Scientist: The target is a NIPSNAP family protein from Pseudomonas: MITCHLKYQIDPYQIPAFENYSRLWIRIVNRMGGTHHGYFLPAEGANNVAYCLFSFPSLADYERYREESKTDPECVSTFALAADKRFIVSTERSFMRPVLD

The starting design is a nanobody: QVQLVETGGGLVQPGGSLRLSCTASGFAFNNAIMRWVRQAPGKGLEWLSGILARSGESTYADSVKGRFTISRDNAKNTLYLQMNSLQPDDTAVYFCAADPLIVTIVGIEDLWKDYWGQGTQVTVSS

Backbone model:
Amino acid sequence: MITCHLKYQIDPYQIPAFENYSRLWIRIVNRMGGTHHGYFLPAEGANNVAYCLFSFPSLADYERYREESKTDPECVSTFALAADKRFIVSTERSFMRPVLD
Amino acid sequence: QVQLVETGGGLVQPGGSLRLSCTASGFAFNNAIMRWVRQAPGKGLEWLSGILARSGESTYADSVKGRFTISRDNAKNTLYLQMNSLQPDDTAVYFCAADPLIVTIVGIEDLWKDYWGQGTQVTVSS
Repeated sequence: MITCHLKYQIDPYQIPAFENYSRLWIRIVNRMGGTHHGYFLPAEGANNVAYCLFSFPSLADYERYREESKTDPECVSTFALAADKRFIVSTERSFMRPVLD
Repeated sequence: QVQLVETGGGLVQPGGSLRLSCTASGFAFNNAIMRWVRQAPGKGLEWLSGILARSGESTYADSVKGRFTISRDNAKNTLYLQMNSLQPDDTAVYFCAADPLIVTIVGIEDLWKDYWGQGTQVTVSS
């Protein structure tokens, strides 16, 4: 099992839009063979940073998910929303070994 | 300017071995997942193997597991594929691909940002 950690730099004036984006991706990742562990949005401290965590059984499963997402209608429309509204400035992905027990 | 350049392809007899190399420039190689993908004549893309940047954890498609070994040299910005026990159905164009972990988003393509080489031909025949 491998876990993807995403750090987002976001537009602090568009946090509600990012929150909607987050809800969509939780459902999408779970549908596409992953396990989503949630998004974490600004509450106190920096107002322009958010995180999420999700896991796949293997790196191969993650890579298949990435390829399939390029043509999945829901993934494409959700990414188009981010590109149109510009609430995401940058992303940083890290891959981690989960300890869940 | 991002470049991925594959080398080491060629003609080899069944049962032979080849080592492919991919030299990378123009992005932070040490912060990218690297992978090998091939395309056999008249077929789609087949993912073969991927390797994490820091841990070096690697995984393989069932079709190549045990015969192919992915590795990387972060000091030389170079990805490798050691291919052993080659058979005629391994004949394909082999591509190096990179998934950069840190991406600035300017347009929709940046949300799936990845980089691809031009490919190197591997031909396995008697």

Numbering each chain sequentially, without an antibody scheme, how does it sit?

Colleague: The structures and binding changes here are all computed by a model, not measured. The binder's CDR3 runs along a target strand, with L101, V103 and I105 making backbone hydrogen bonds to target R93, T91 and V89. Binder I108, L111 and W112 gather around target F79, on a helix. In CDR2, L52 meets a hydrophobic patch, while binder R35, D99 and D114 form salt bridges with target E63, R93 and K70.

Scientist: The first design combines L52R and L111V. L52 rests against target I2, L59 and F95, and L111 against F79. What happens?

Colleague: Predicted affinity falls sharply, and the model cannot place the binder reliably. A charge in a hydrophobic patch could be responsible, as could a shorter reach toward target F79. Neither change is kept.

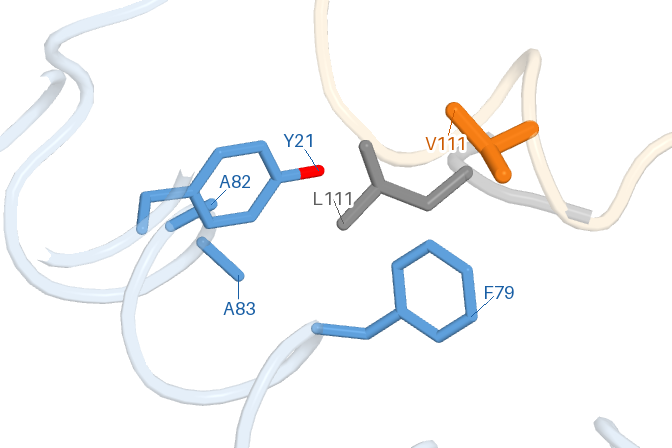
L111V is shown with the old side chain gray, the new one orange, and target Y21, F79, A82 and A83 blue. Throughout, dashed lines are the polar contacts of just the one model drawn; only those that persist from model to model count as bonds in the text.

Scientist: What about P100E with K113W, in CDR3? P100's backbone hydrogen-bonds to target R93, and K113 only grazes target R66.

Colleague: That design is far less likely to bind, by the model, and has no dependable pose. Proline may help shape the loop, or tryptophan may be too bulky, but their effects cannot be separated.

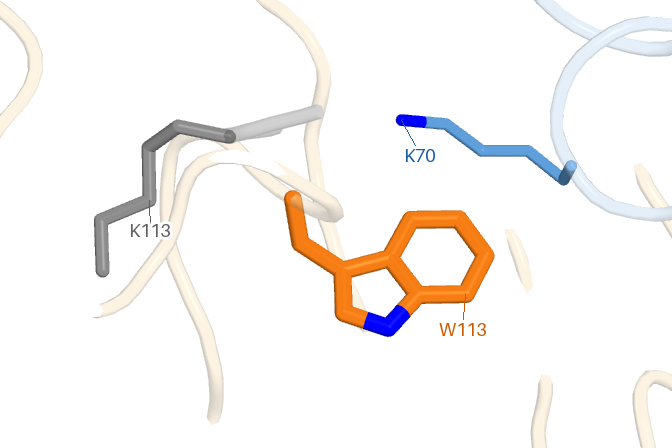
K113W is shown with target K70.

Scientist: I108 lies against F79, A80 and A83 on the target helix. How does I108A fare?

Colleague: Predicted affinity hardly moves, and the start remains the working design. Alanine merely brushes target A83, so the isoleucine's contacts seem to contribute little.

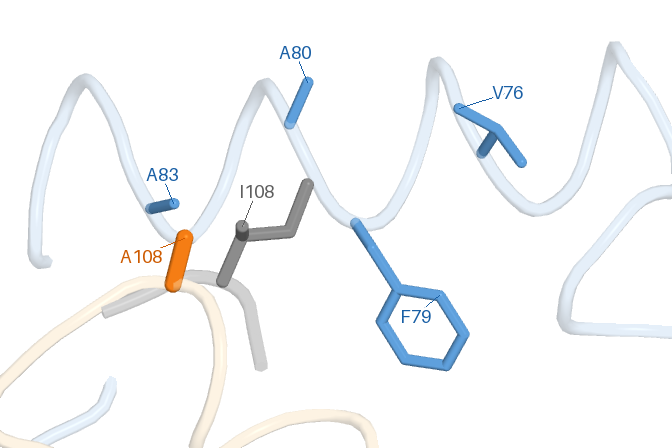
I108A is shown beside target V76, F79, A80 and A83.

Scientist: And L111F, where the leucine touches target F79?

Colleague: Predicted affinity rises greatly, and this becomes the working design. F111 keeps that contact, reaches target A82 and I88, and makes a backbone hydrogen bond to target R66. The larger ring probably fills a hydrophobic hollow that leucine leaves partly empty.

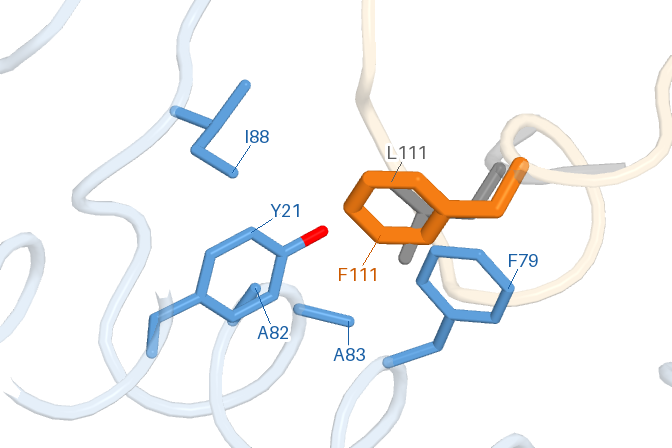
L111F is shown among target Y21, F79, A82, A83 and I88.

Scientist: G107, in CDR3, has only a glancing contact with target A83. What does G107S do?

Colleague: It is expected neither to help nor to hurt, so glycine stays. Serine touches A83 just as lightly, suggesting room for a small side chain but little for it to do.

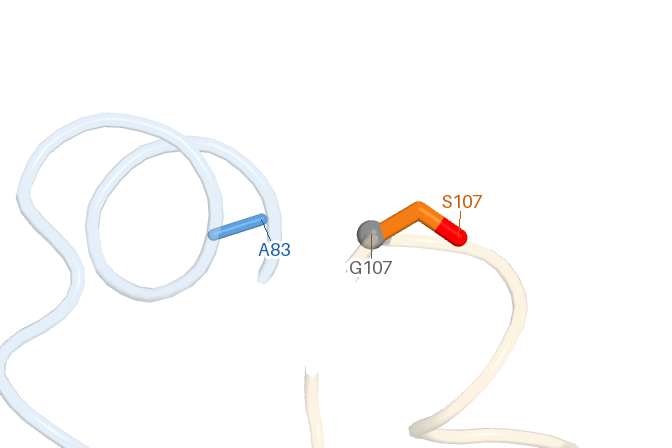
G107S is shown next to target A83.

Scientist: W112 hydrogen-bonds to target S69 and lies against it, K70, V76 and F79. What comes of W112E?

Colleague: Predicted affinity falls, so tryptophan stays. Glutamate still touches target K70 and F79 but loses S69 and V76, and binder D99 loses its salt bridge to target R93. Even beside a lysine, an acid seems a poor substitute for the broad ring on this partly hydrophobic surface.

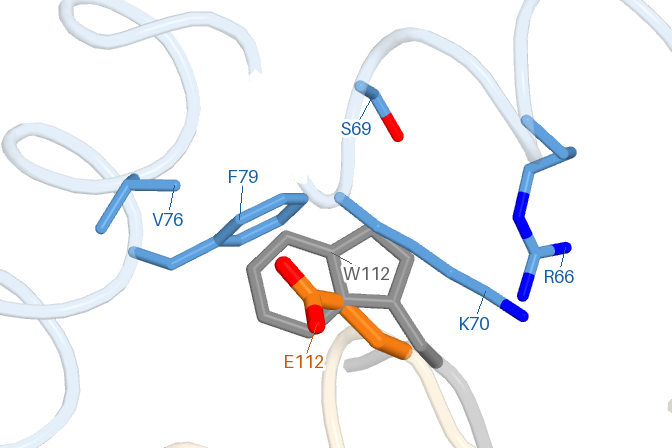
W112E is shown with target R66, S69, K70, V76 and F79.

Scientist: I102 leans on E92 in the target strand. How about I102V?

Colleague: The design is about as likely to bind as before, by the model, and is not carried forward. Valine also reaches E92, so isoleucine's extra carbon appears dispensable.

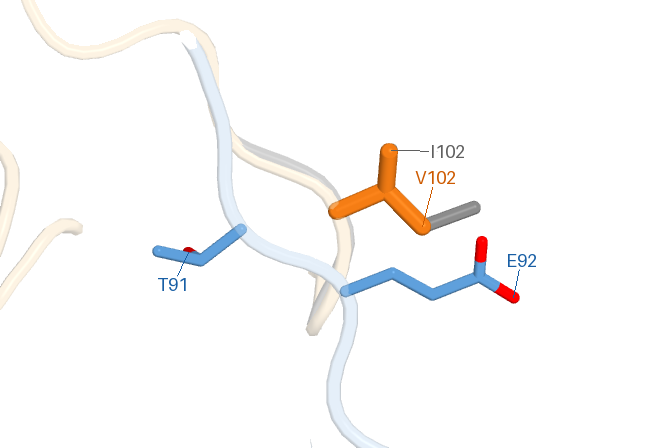
I102V is shown beside target T91 and E92.

Scientist: Next come L101F and G107N together. L101 pairs its backbone with target R93 and contacts both R93 and F95, while G107 skims target A83.

Colleague: The pair is expected to hurt badly and is dropped. F101 touches target F95 but loses R93, and N107 just grazes target R86. Binder V103 also loses its backbone bond to target T91. The ring may be prying the paired strands apart, though the loss of a flexible glycine could contribute.

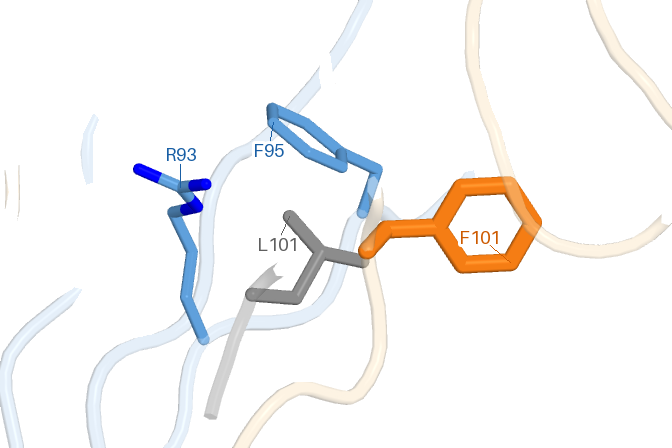
L101F is shown with target R93 and F95.

Scientist: What of A53P with I102H? A53, in CDR2, has no lasting contact with the target, and I102 rests on target E92.

Colleague: Predicted affinity rises, and both changes enter the working design. H102 keeps the E92 contact and adds a hydrogen bond to it, while P53 still has no consistent partner. A polar side chain may suit the glutamate better, or proline may stiffen CDR2, so neither gets sole credit.

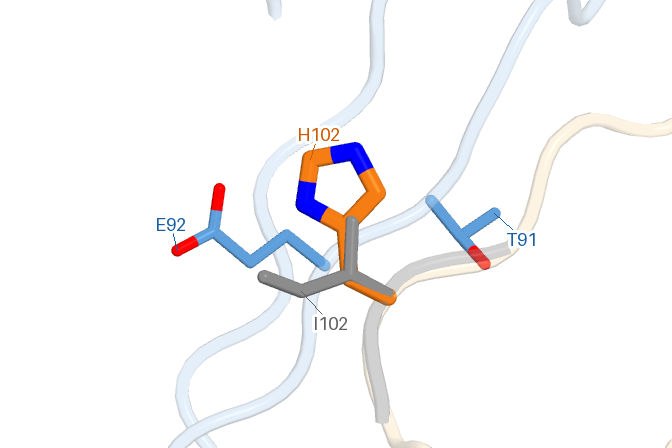
I102H is shown beside target T91 and E92.

Scientist: With that histidine touching and hydrogen-bonding to target E92, what does H102N do?

Colleague: Predicted affinity is essentially level, and histidine stays. Asparagine touches E92 without the hydrogen bond, which suggests that this bond does not by itself explain the preceding gain.

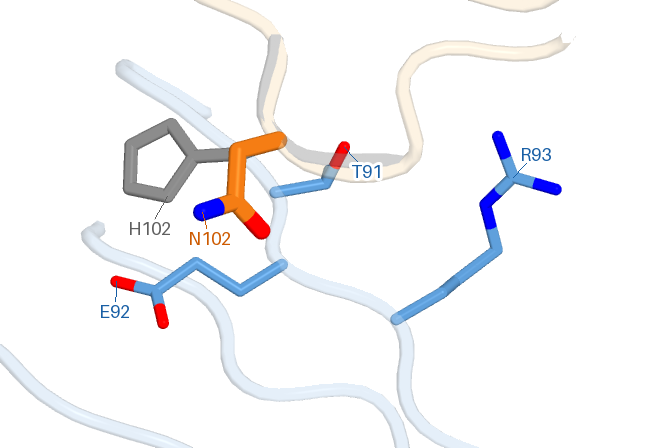
H102N is shown with target T91, E92 and R93.

Scientist: Now R35I with I105L. R35, in CDR1, forms a salt bridge with target E63. I105 pairs its backbone with target V89 and sits against V89 and T91.

Colleague: By the model, this design is much less likely to bind, and its placement is uncertain. Isoleucine cannot make the salt bridge, and leucine lacks the beta branching that favors an extended strand. Either loss could matter, and neither change is kept.

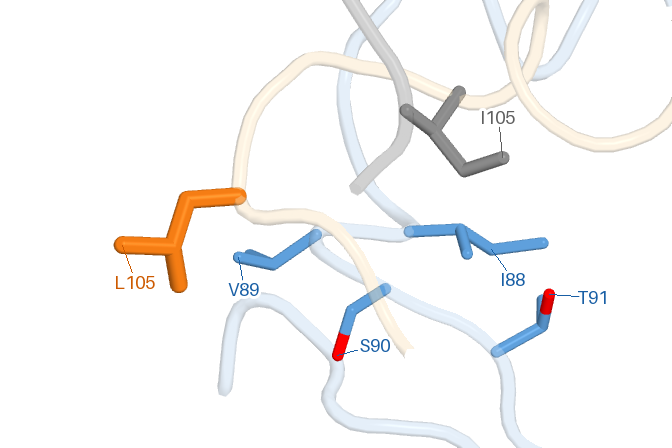
I105L is laid onto the earlier design's pose, with target I88, V89, S90 and T91.

Scientist: And I105F alone, replacing that same isoleucine against target V89 and T91?

Colleague: Predicted affinity falls steeply, so isoleucine stays. Phenylalanine retains the backbone bond to V89 and touches target I88, S90 and T91, although binder H102 no longer rests on target E92. These contacts do not explain so large a fall. The ring may simply fit poorly along the strand.

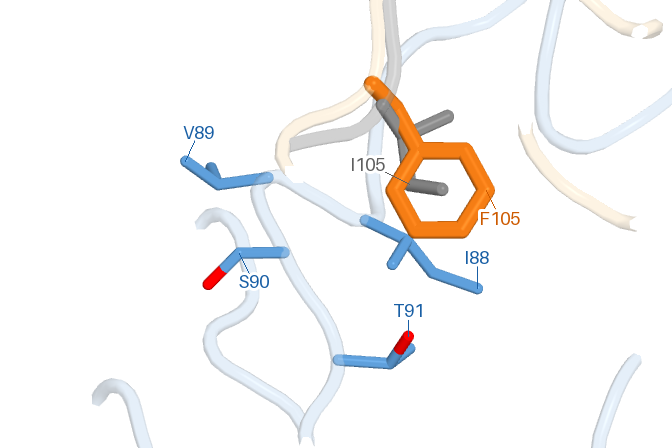
I105F is shown along target I88, V89, S90 and T91.

Scientist: D114, late in CDR3, forms a salt bridge with target K70. What about D114E?

Colleague: It is expected to help, and it joins the working design. Glutamate keeps the bridge. Elsewhere, binder P100 regains a backbone bond to target R93, and binder D99 is no longer close to the like-charged target E63, though contacts with target A60 are lost. The longer side chain may reach the lysine while letting the loop settle more comfortably.

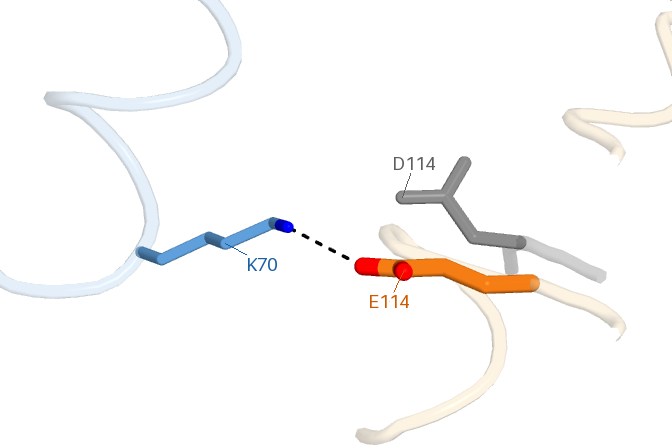
D114E is shown with target K70.

Scientist: How do L52T and V106G fare together? L52 contacts target L59 and F95, while V106, in CDR3, has no regular partner in the working design.

Colleague: Predicted affinity falls a long way, with no trustworthy pose, and both are set aside. Threonine may be too short and polar for the hydrophobic patch, and glycine may loosen CDR3.

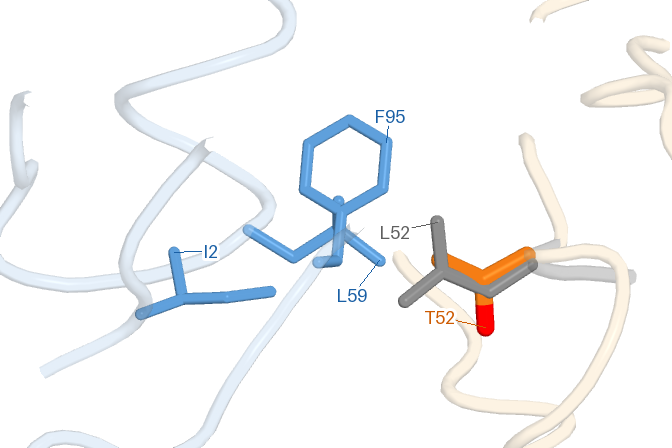
L52T is laid onto the earlier design's pose, with target I2, L59 and F95.

Scientist: T104, in CDR3, lightly brushes target V89 and S90. What happens with T104W?

Colleague: There is little change in predicted affinity, so threonine stays. Tryptophan lies more fully against both residues, but covering that surface apparently adds little.

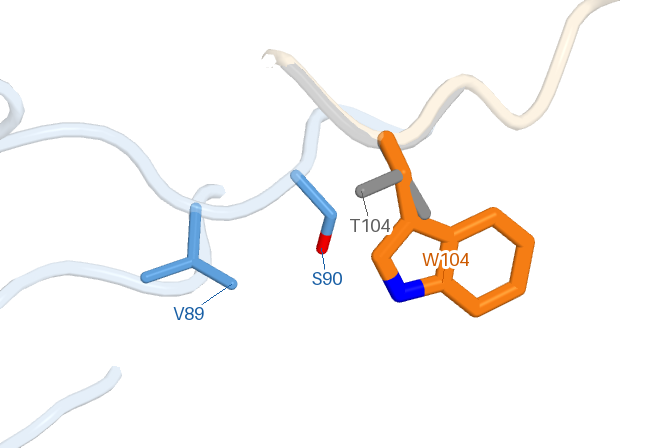
T104W is shown beside target V89 and S90.

Scientist: And S58F with F111L? S58, in CDR2, grazes target L59. F111 contacts target F79, A82 and I88, with a backbone bond to R66.

Colleague: The design is less likely to bind, by the model, and is not kept. F58 still only skims target L59, while L111 retains just F79. Losing the ring at 111 is the likely cause, given the effect of L111F alone, though S58F may also play a part.

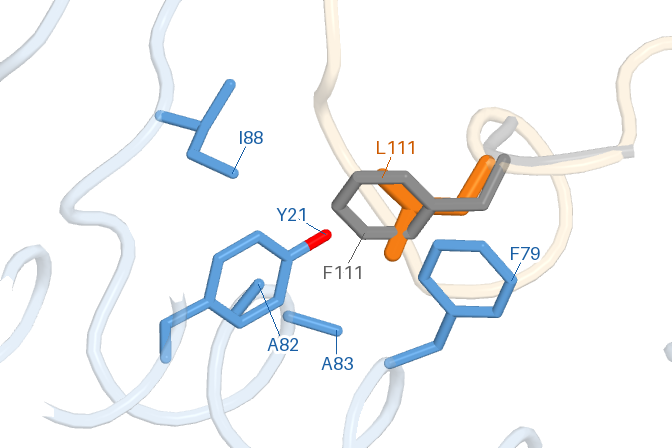
F111L is shown among target Y21, F79, A82, A83 and I88.

Scientist: What about L52K by itself, where the leucine meets target L59 and F95?

Colleague: It is expected to hurt severely, and the model finds no convincing placement, so leucine stays. This patch probably needs a hydrophobic partner, which also fits the designs that carry arginine or threonine here.

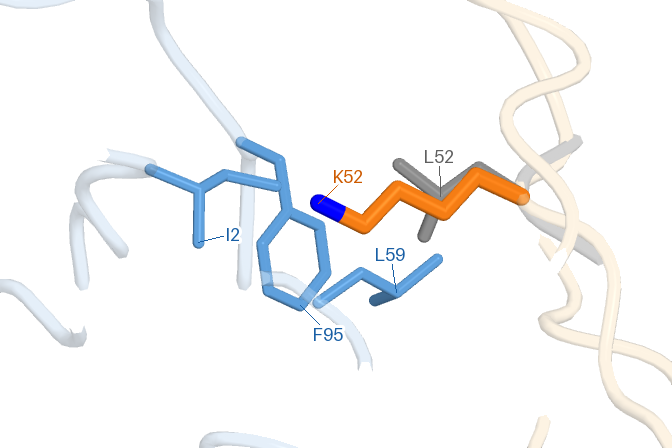
L52K is laid onto the earlier design's pose, with target I2, L59 and F95.

Scientist: Which design comes out best overall?

Colleague: The one carrying A53P, I102H, L111F and D114E. Its predicted affinity is far above the start's, and its interface is modelled with confidence: QVQLVETGGGLVQPGGSLRLSCTASGFAFNNAIMRWVRQAPGKGLEWLSGILPRSGESTYADSVKGRFTISRDNAKNTLYLQMNSLQPDDTAVYFCAADPLHVTIVGIEDFWKEYWGQGTQVTVSS

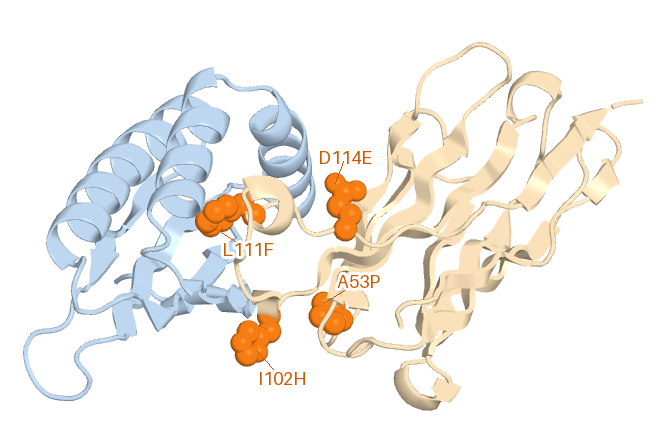
The whole final complex is shown with the target pale blue, the binder pale orange, and side chains that differ from the start as orange spheres.

Scientist: So what does this target want from a binder?

Colleague: The predictions favor a CDR3 that pairs backbone to backbone with the target strand from V89 to R93, using the aliphatic L101, V103 and I105. They favor aromatic rings around target F79, with binder F111 reaching A82 and I88, and binder W112 covering S69, K70 and V76. Binder position 52 does best as a hydrophobic leucine against target L59 and F95.

Among the charges, glutamate is preferred to aspartate at binder 114, opposite target K70. The best design also pairs binder R35 with target E63, and binder D99 with target R66 and R93, though neither is changed alone. Binder P53 and H102 are favored as a pair, while positions 102, 104, 107 and 108 tolerate the single changes tried.

The predictions argue against a positive charge at binder 52, an acid at 112 and a bulky ring at 105. Less certainly, since the evidence comes from a paired change, they also argue against a ring at 101, where the strand pairing comes loose.